Target, a DUF2007 domain-containing protein from Bacteroidota: MENENWVKVFSSNQEYLVEITKSILQDEDIDAVIINKKDSAYLFGECELYVEKENALVALNLISKIESE

Starting nanobody: QVQLVESGGGLVQAGGSLRLACIASGRTSSIIVMAWFRQAPGKEREFVAAILSKSGKTYYGESVKGRFTISRDNAKNTVYLQMNRLKPEDTAVYFCAAAVLNDDSDSDGGFFQFWGQGTQVTVSS

This is the structural model for those sequences.
Amino acid sequence: MENENWVKVFSSNQEYLVEITKSILQDEDIDAVIINKKDSAYLFGECELYVEKENALVALNLISKIESE
Amino acid sequence: QVQLVESGGGLVQAGGSLRLACIASGRTSSIIVMAWFRQAPGKEREFVAAILSKSGKTYYGESVKGRFTISRDNAKNTVYLQMNRLKPEDTAVYFCAAAVLNDDSDSDGGFFQFWGQGTQVTVSS
């Protein structure tokens, strides 16, 4: 059974944005994990940012104030 | 509202150095990230470096890592880009950018909402 405690809150094909977003969340005491799917053998994919489920709404709200898309 | 003004651009020979400055004014307390981007003619805008306001943590694009250093002067609301061992490939207009925490549901500015007008850096071979 998969652990469903982690929720994707941000993704980008620009790795620097994911790293910066992680650090912004950490500055607000939200732990975040990056999964870089661009390192796979596939031509496509994005760098993804996950937070624990209990922090997802707070993280999504904070991210929405930075990014309009 | 934030205004950004770049300075320090110019002509330099390959192997030389320049230091750019970006002075922020207005609602600077809302700034969470300041960054440098560059754009050469006919190319897409490229990320250069960023610094977080709270932690001071820095990030660099791969093409400049080890040669460029972003820093800040907390007393002056100023961010610097020290550019060393410059190459002709570094020739570009350099833009200062800022990301802020605001209620901006309709912004088309992307992650970085505020931009300076740019300063030209030309590296001759």

The site spans a target helix running from Y16 to E28 and a second stretch around K65 and I66 that leads into the tail. The nanobody meets it with its three CDR loops and with framework residues F37 and F47, which rest against target Y16. Numbering is sequential along each chain and follows no antibody scheme.

Every structure here is modelled, and every binding verdict is a prediction from those models, not a measurement. All edits are to the nanobody. Each mutant is built on the best design so far and compared with it.

Do Y to F at position 59, F to V at 111 and F to T at 112 weaken binding?

Prediction: Yes, greatly, and the model finds no reliable pose. In the starting design, CDR2's Y59 hydrogen bonds to target E19 and S23, while CDR3's F111 lies against L17, I20 and I66, with F112 at the fringe. Removing a hydroxyl and two rings at once plausibly takes away too much support.

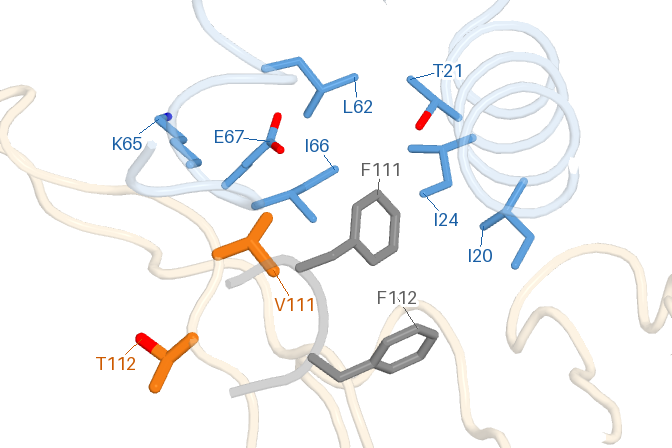
F to V at 111 and F to T at 112, laid onto the earlier pose near target I20, I24 and I66, with old side chains gray, new ones orange and target residues blue. Here and below, any dashes link polar atoms that lie close in one sampled model; a bond that most other predictions lack is treated as absent in the text.

What's the binding verdict on V to I at position 33, Y to F at 59 and G to R at 110?

Prediction: No real change. In CDR1, I33 keeps target I20 but loses I24, and CDR3's R110 finds no lasting partner. F59 still covers E19, I20 and S23 without the tyrosine's hydrogen bonds, while binder K57 picks up a bond to S23. The hydroxyl looks dispensable in this setting.

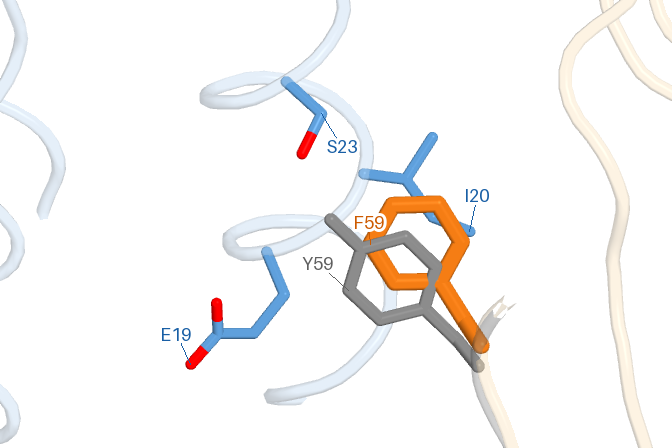
Y to F at 59, with target E19, I20 and S23.

Do I to F at position 32, S to N at 107 and D to E at 108 make a better, worse or equivalent binder?

Prediction: A far worse binder, with no dependable pose. CDR1's I32 originally sits against target I66, and the backbone of S107 bonds to S68, which D108 only brushes. All three replacements are larger, so crowding is possible, but no single edit can be blamed.

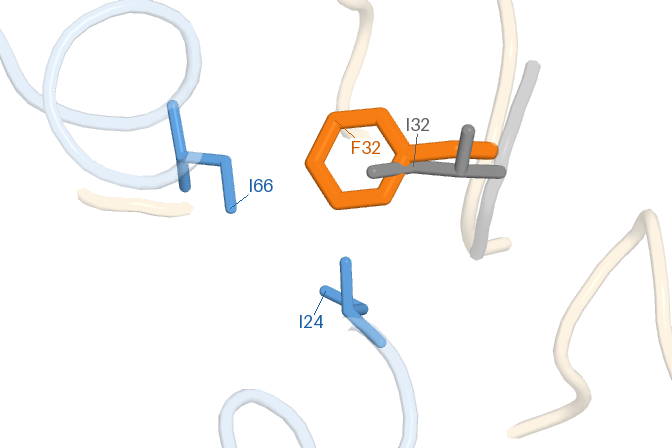
I to F at 32, with target I24 and I66.

Are K to Y at position 57 and F to W at 111 favourable or unfavourable for binding?

Prediction: Unfavourable. Y57 settles against target S23, which the lysine hardly reaches, and W111 adds T21 and I24 to the phenylalanine's contacts. The added contact does not explain the loss, though tryptophan may be an awkward fit among these hydrophobic side chains.

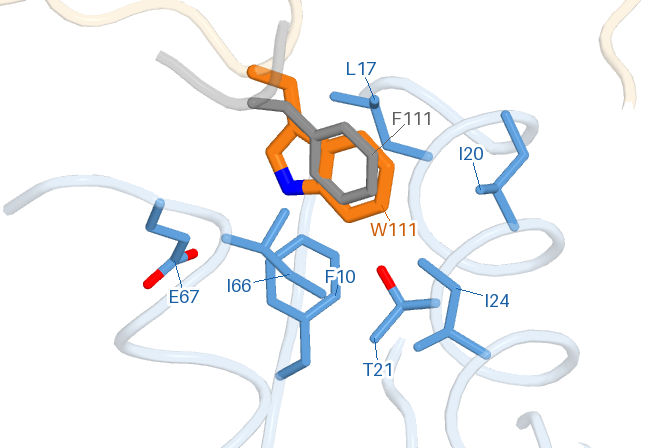
F to W at 111, among target L17, I20, T21, I24 and I66.

What happens to binding with Y to K at position 59, S to D at 107 and F to L at 111?

Prediction: It gets weaker. K59 trades the tyrosine's packing and hydrogen bonds for a salt bridge with target E19, and D107 loses the bond to S68. L111 keeps the phenylalanine's partners. Even with binder K57 now pairing with D27, and F47 and F112 reaching I20, the gains apparently cannot make up for the two rings and the lost bonds.

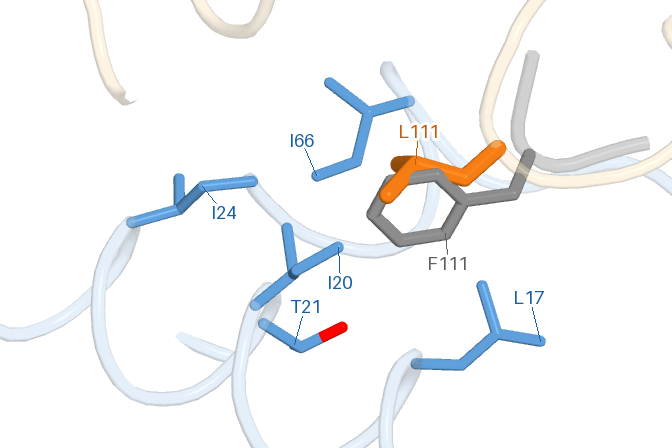
F to L at 111, with target L17, I20 and I66.

Would S to P at position 105 and F to Y at 111 raise or lower binding?

Prediction: Raise it, most likely. Y111 keeps target L17, I20 and I66, reaches F10 and hydrogen bonds to T21. Tyrosine seems suited to a greasy patch with one polar partner. Position 105 has no stable target contact either way, although proline could help by stiffening CDR3. Both edits carry forward into the new best design so far.

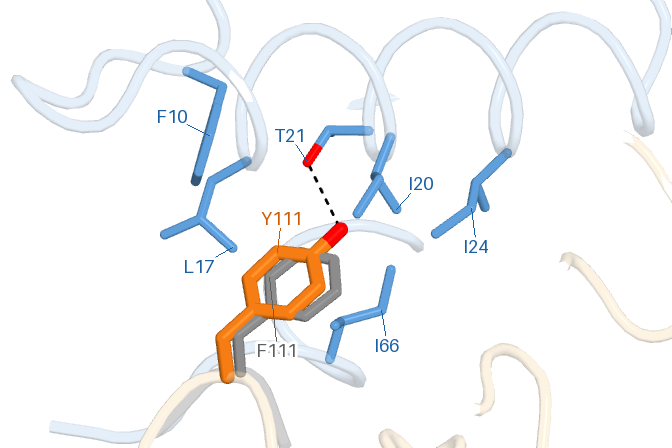
F to Y at 111, with target F10, L17, I20, T21 and I66.

Is binding weakened by Y to F at position 59, G to R at 109 and G to L at 110?

Prediction: Yes, severely, and no credible pose emerges. In the best design so far, both glycines bond to target S68 through their backbones, and Y59 bonds to S23. Since F59 is tolerated in an earlier mutant, suspicion falls on placing two bulky residues side by side in this part of CDR3.

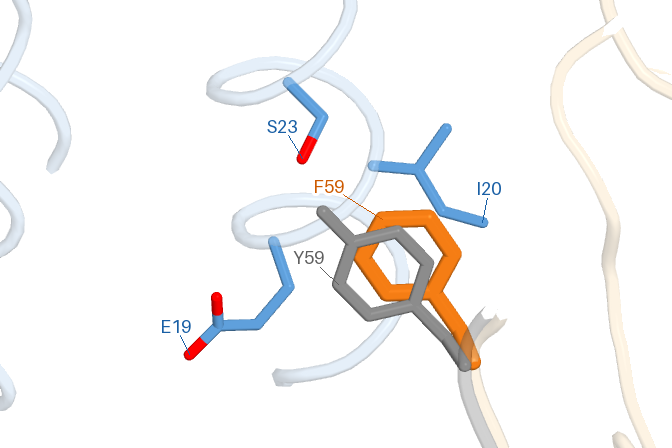
Y to F at 59, beside target E19, I20 and S23.

What's the verdict on L to V at position 52 and G to D at 110?

Prediction: Binding is about the same. CDR2's L52 lies against target S23 and I24, whereas the shorter valine only skims the helix. D110 gives up the backbone bond to S68. Binder L101 closes onto K65, which may offset these losses.

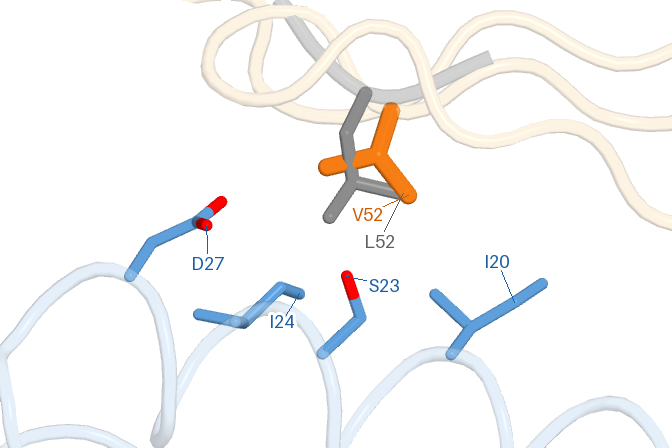
L to V at 52, with target I20, S23, I24 and D27.

Better, worse or equivalent: K to H at position 54 and S to R at 107?

Prediction: A worse binder. CDR2's K54 lies along target D27, bonds to its backbone and forms a salt bridge with E28. Histidine, shorter and mostly uncharged, keeps only a glancing touch on D27. R107 bonds to the I66 backbone and leans on S68, but the backbone bonds from positions 107 and 109 to S68 go, as does V33's contact with I24.

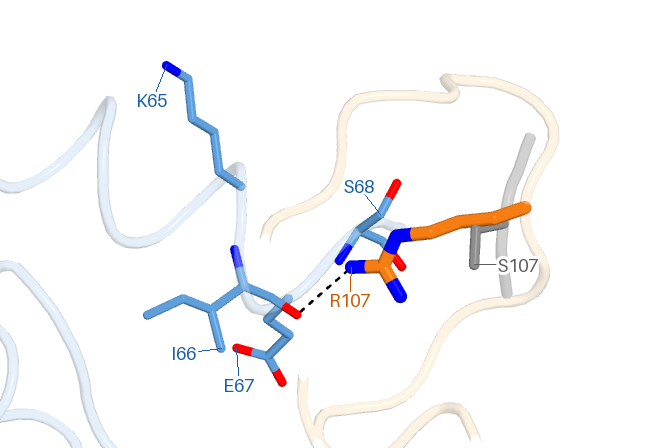
S to R at 107, with target K65, I66, E67 and S68.

Are V to P at position 33 and S to R at 55 favourable for binding?

Prediction: Strongly unfavourable, and the pose becomes uncertain. Before the edits, V33 covers target I20 and I24, and CDR2's S55 hydrogen bonds to D27. Proline may distort the backbone at the end of CDR1, or arginine may be too long for the serine's place.

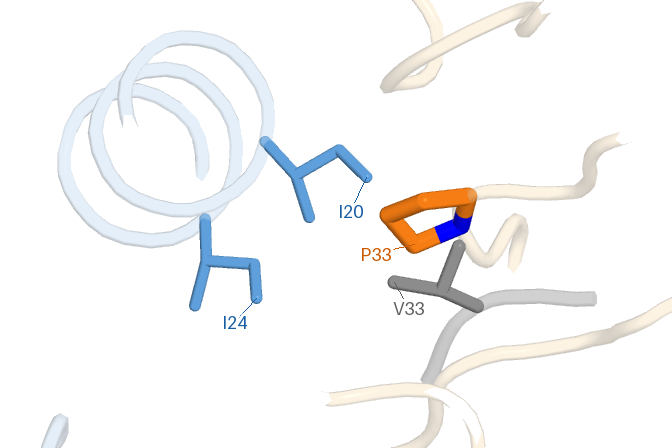
V to P at 33, with target I20 and I24.

What happens to binding if we go with L to V at position 52, L to M at 101 and G to K at 110?

Prediction: It is roughly unchanged. Flexible M101 in CDR3 fits against target L62 and K65, which the leucine only grazes. In return, V52 loosens on the helix, K110 loses the S68 bond, V33 leaves I24 and S55 loses its bond to D27. Gains and losses seem to cancel.

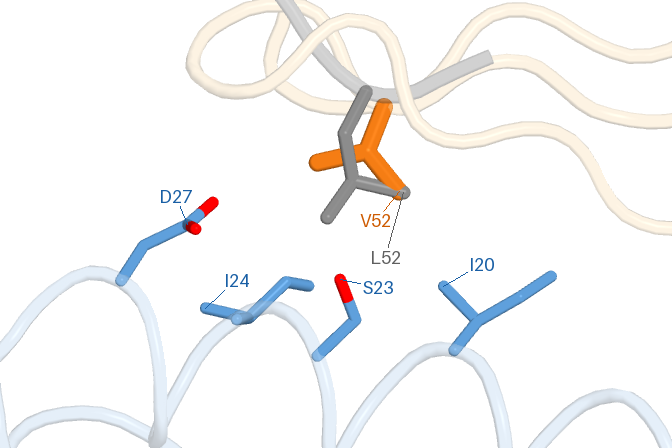
L to V at 52, facing target I20, S23, I24 and D27.

Should N to L at position 102 and G to R at 110 raise or lower binding?

Prediction: Lower it, most likely. L102 in CDR3 preserves the backbone bond with target K65 and adds packing there. R110 loses the S68 bond and only brushes I66 and E67. That is the visible cost, but other mutants lose the same bond without a net penalty, so the explanation is incomplete.

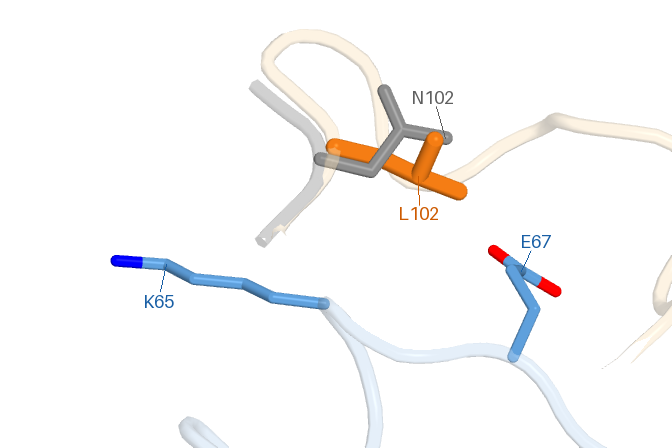
N to L at 102, with target K65 and E67.

Do G to E at position 110 and F to Y at 112 weaken binding?

Prediction: Yes, by a wide margin, leaving no trustworthy pose. The edits replace a glycine bonded to target S68 and a ring resting on L17. Glutamate may be unwelcome near the acidic tail, although aspartate is tolerated at 110, or the new hydroxyl at 112 may lack a partner.

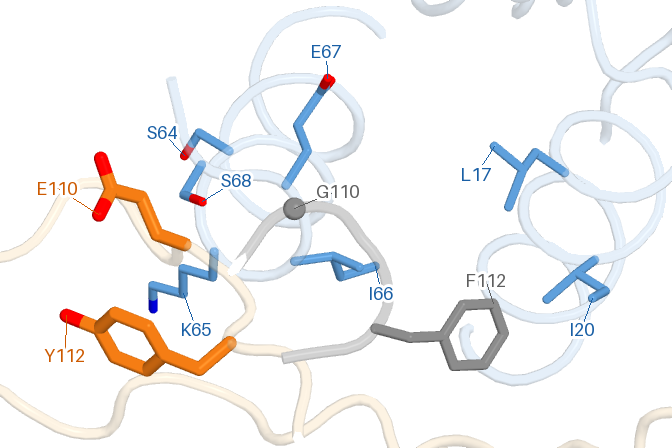
G to E at 110 and F to Y at 112, laid onto the earlier pose near target L17, I20, I66 and S68.

What's the binding verdict on K to R at position 54 and G to R at 110?

Prediction: Unfavourable, with weaker binding. R54 reproduces the lysine's contacts with target D27 and E28, while R110 again drops the S68 bond. Both mutants that put R110 beside Y111 fare worse, which hints at the arginine, but neither isolates it.

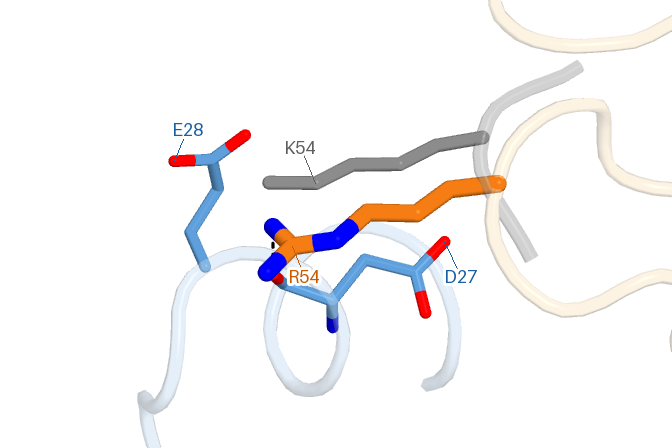
K to R at 54, with target D27 and E28.

Is the binder better, worse or equivalent with L to T at position 52 and K to N at 54?

Prediction: Worse. T52 retains only a light touch on target S23, though binder I32 gains I24. N54 still rests on D27 but loses the backbone bond and the E28 salt bridge. As with histidine, a shorter, neutral side chain seems a poor match for this acidic end of the helix.

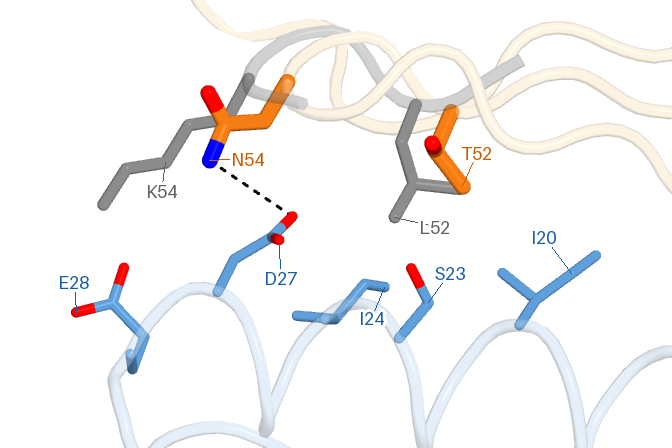
L to T at 52 and K to N at 54, with target S23, I24, D27 and E28.

Are L to V at position 52, D to S at 106 and D to H at 108 favourable or unfavourable?

Prediction: Favourable for binding, though the contacts hardly show why. V52 skims the helix, S106 stays clear of the target, and H108 just reaches S68 and E69. L101 gains K65, while S55 and G109 lose their bonds to D27 and S68. Earlier V52 mutants come out level, so the benefit may lie in removing two negative charges near an acidic tail. All three edits join the best design so far.

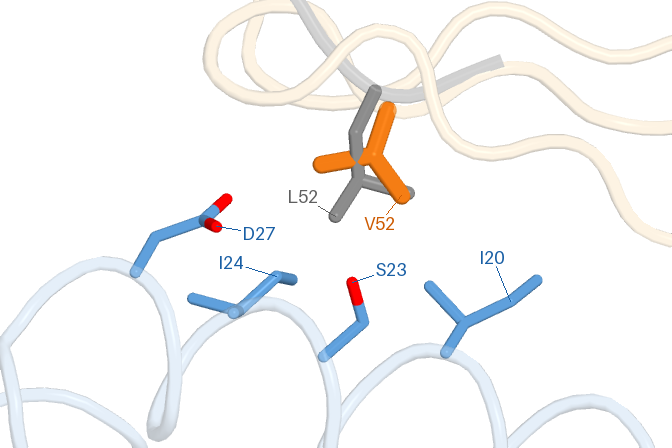
L to V at 52, alongside target I20, S23, I24 and D27.

What happens to binding with N to W at position 102 and G to K at 109?

Prediction: It improves. W102 keeps the backbone bond with target K65 and lays its broad ring against K65 and I66. K109 only grazes S68, but its charge may suit the tail. The loop also appears to settle: S106 and H108 form backbone bonds with S64 and S68, and S106 meets E67, while Q113 loses its bond to I66. Both edits carry forward.

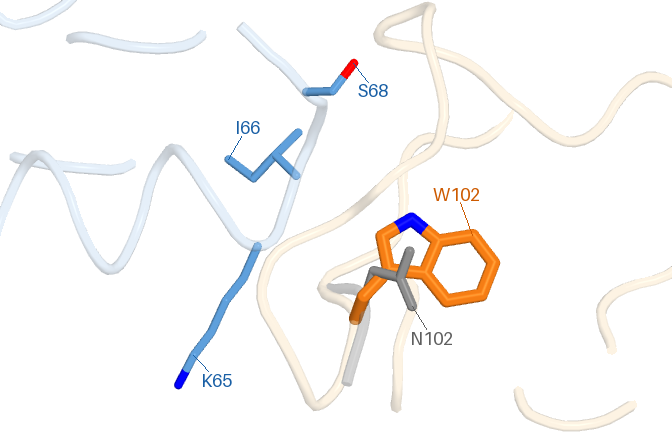
N to W at 102, with target K65, I66 and S68.

Would A to N at position 50 and K to L at 109 be expected to raise or lower binding?

Prediction: Lower it, and sharply. CDR2's N50 presses a polar amide against hydrophobic target I20, and L109 sets a greasy side chain against charged E69. Both look like chemical mismatches. V33 regains I24 and S55 bonds to D27, but Y59 comes away from I20 and S23, and W102 stops packing against K65.

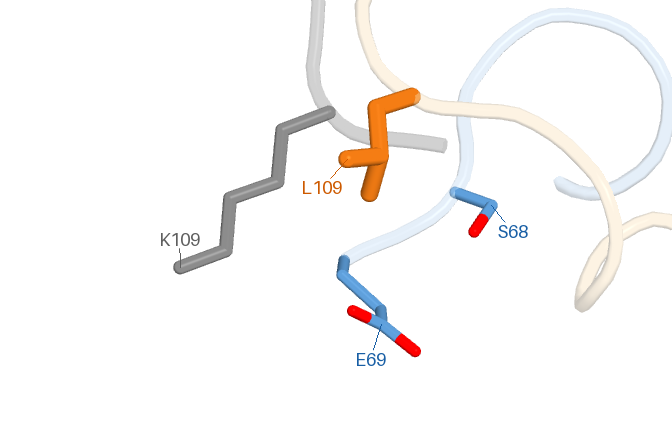
K to L at 109, with target S68 and E69.

The best design overall carries L to V at 52, N to W at 102, S to P at 105, D to S at 106, D to H at 108, G to K at 109 and F to Y at 111. It is predicted to bind far better than the start, with a confidently modelled interface.

Final nanobody: QVQLVESGGGLVQAGGSLRLACIASGRTSSIIVMAWFRQAPGKEREFVAAIVSKSGKTYYGESVKGRFTISRDNAKNTVYLQMNRLKPEDTAVYFCAAAVLWDDPSSHKGYFQFWGQGTQVTVSS

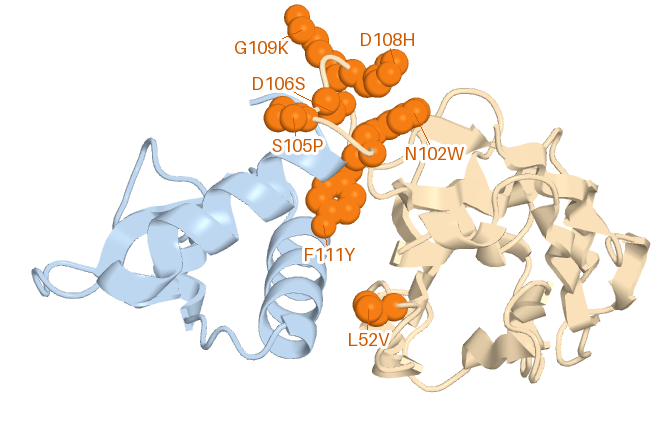
The whole final complex, with the target pale blue, the binder pale orange and the side chains that differ from the start as orange spheres.

So what does this target want? The predictions favor hydrophobic cover over its Y16, L17, I20 and I66, supplied by binder I32, V33, F37, F47 and a ring at 59. At 111 they favor tyrosine, which packs into that patch and also bonds to target T21. At 54 they favor lysine, long and positive enough to engage D27 and E28.

Along the target's second stretch, the favored arrangement is L101 against L62 and K65, a large aromatic at 102 against K65 and I66, and a CDR3 backbone that bonds to S64, K65 and S68. Fewer negative charges in that loop also seem helpful.

The predictions discourage short, neutral residues at 54, a polar residue at 50, proline at 33, added bulk at 32, replacing F112, and bulky residues at both 109 and 110. Each of these comes from mutants with several edits, so they are cautions rather than isolated effects.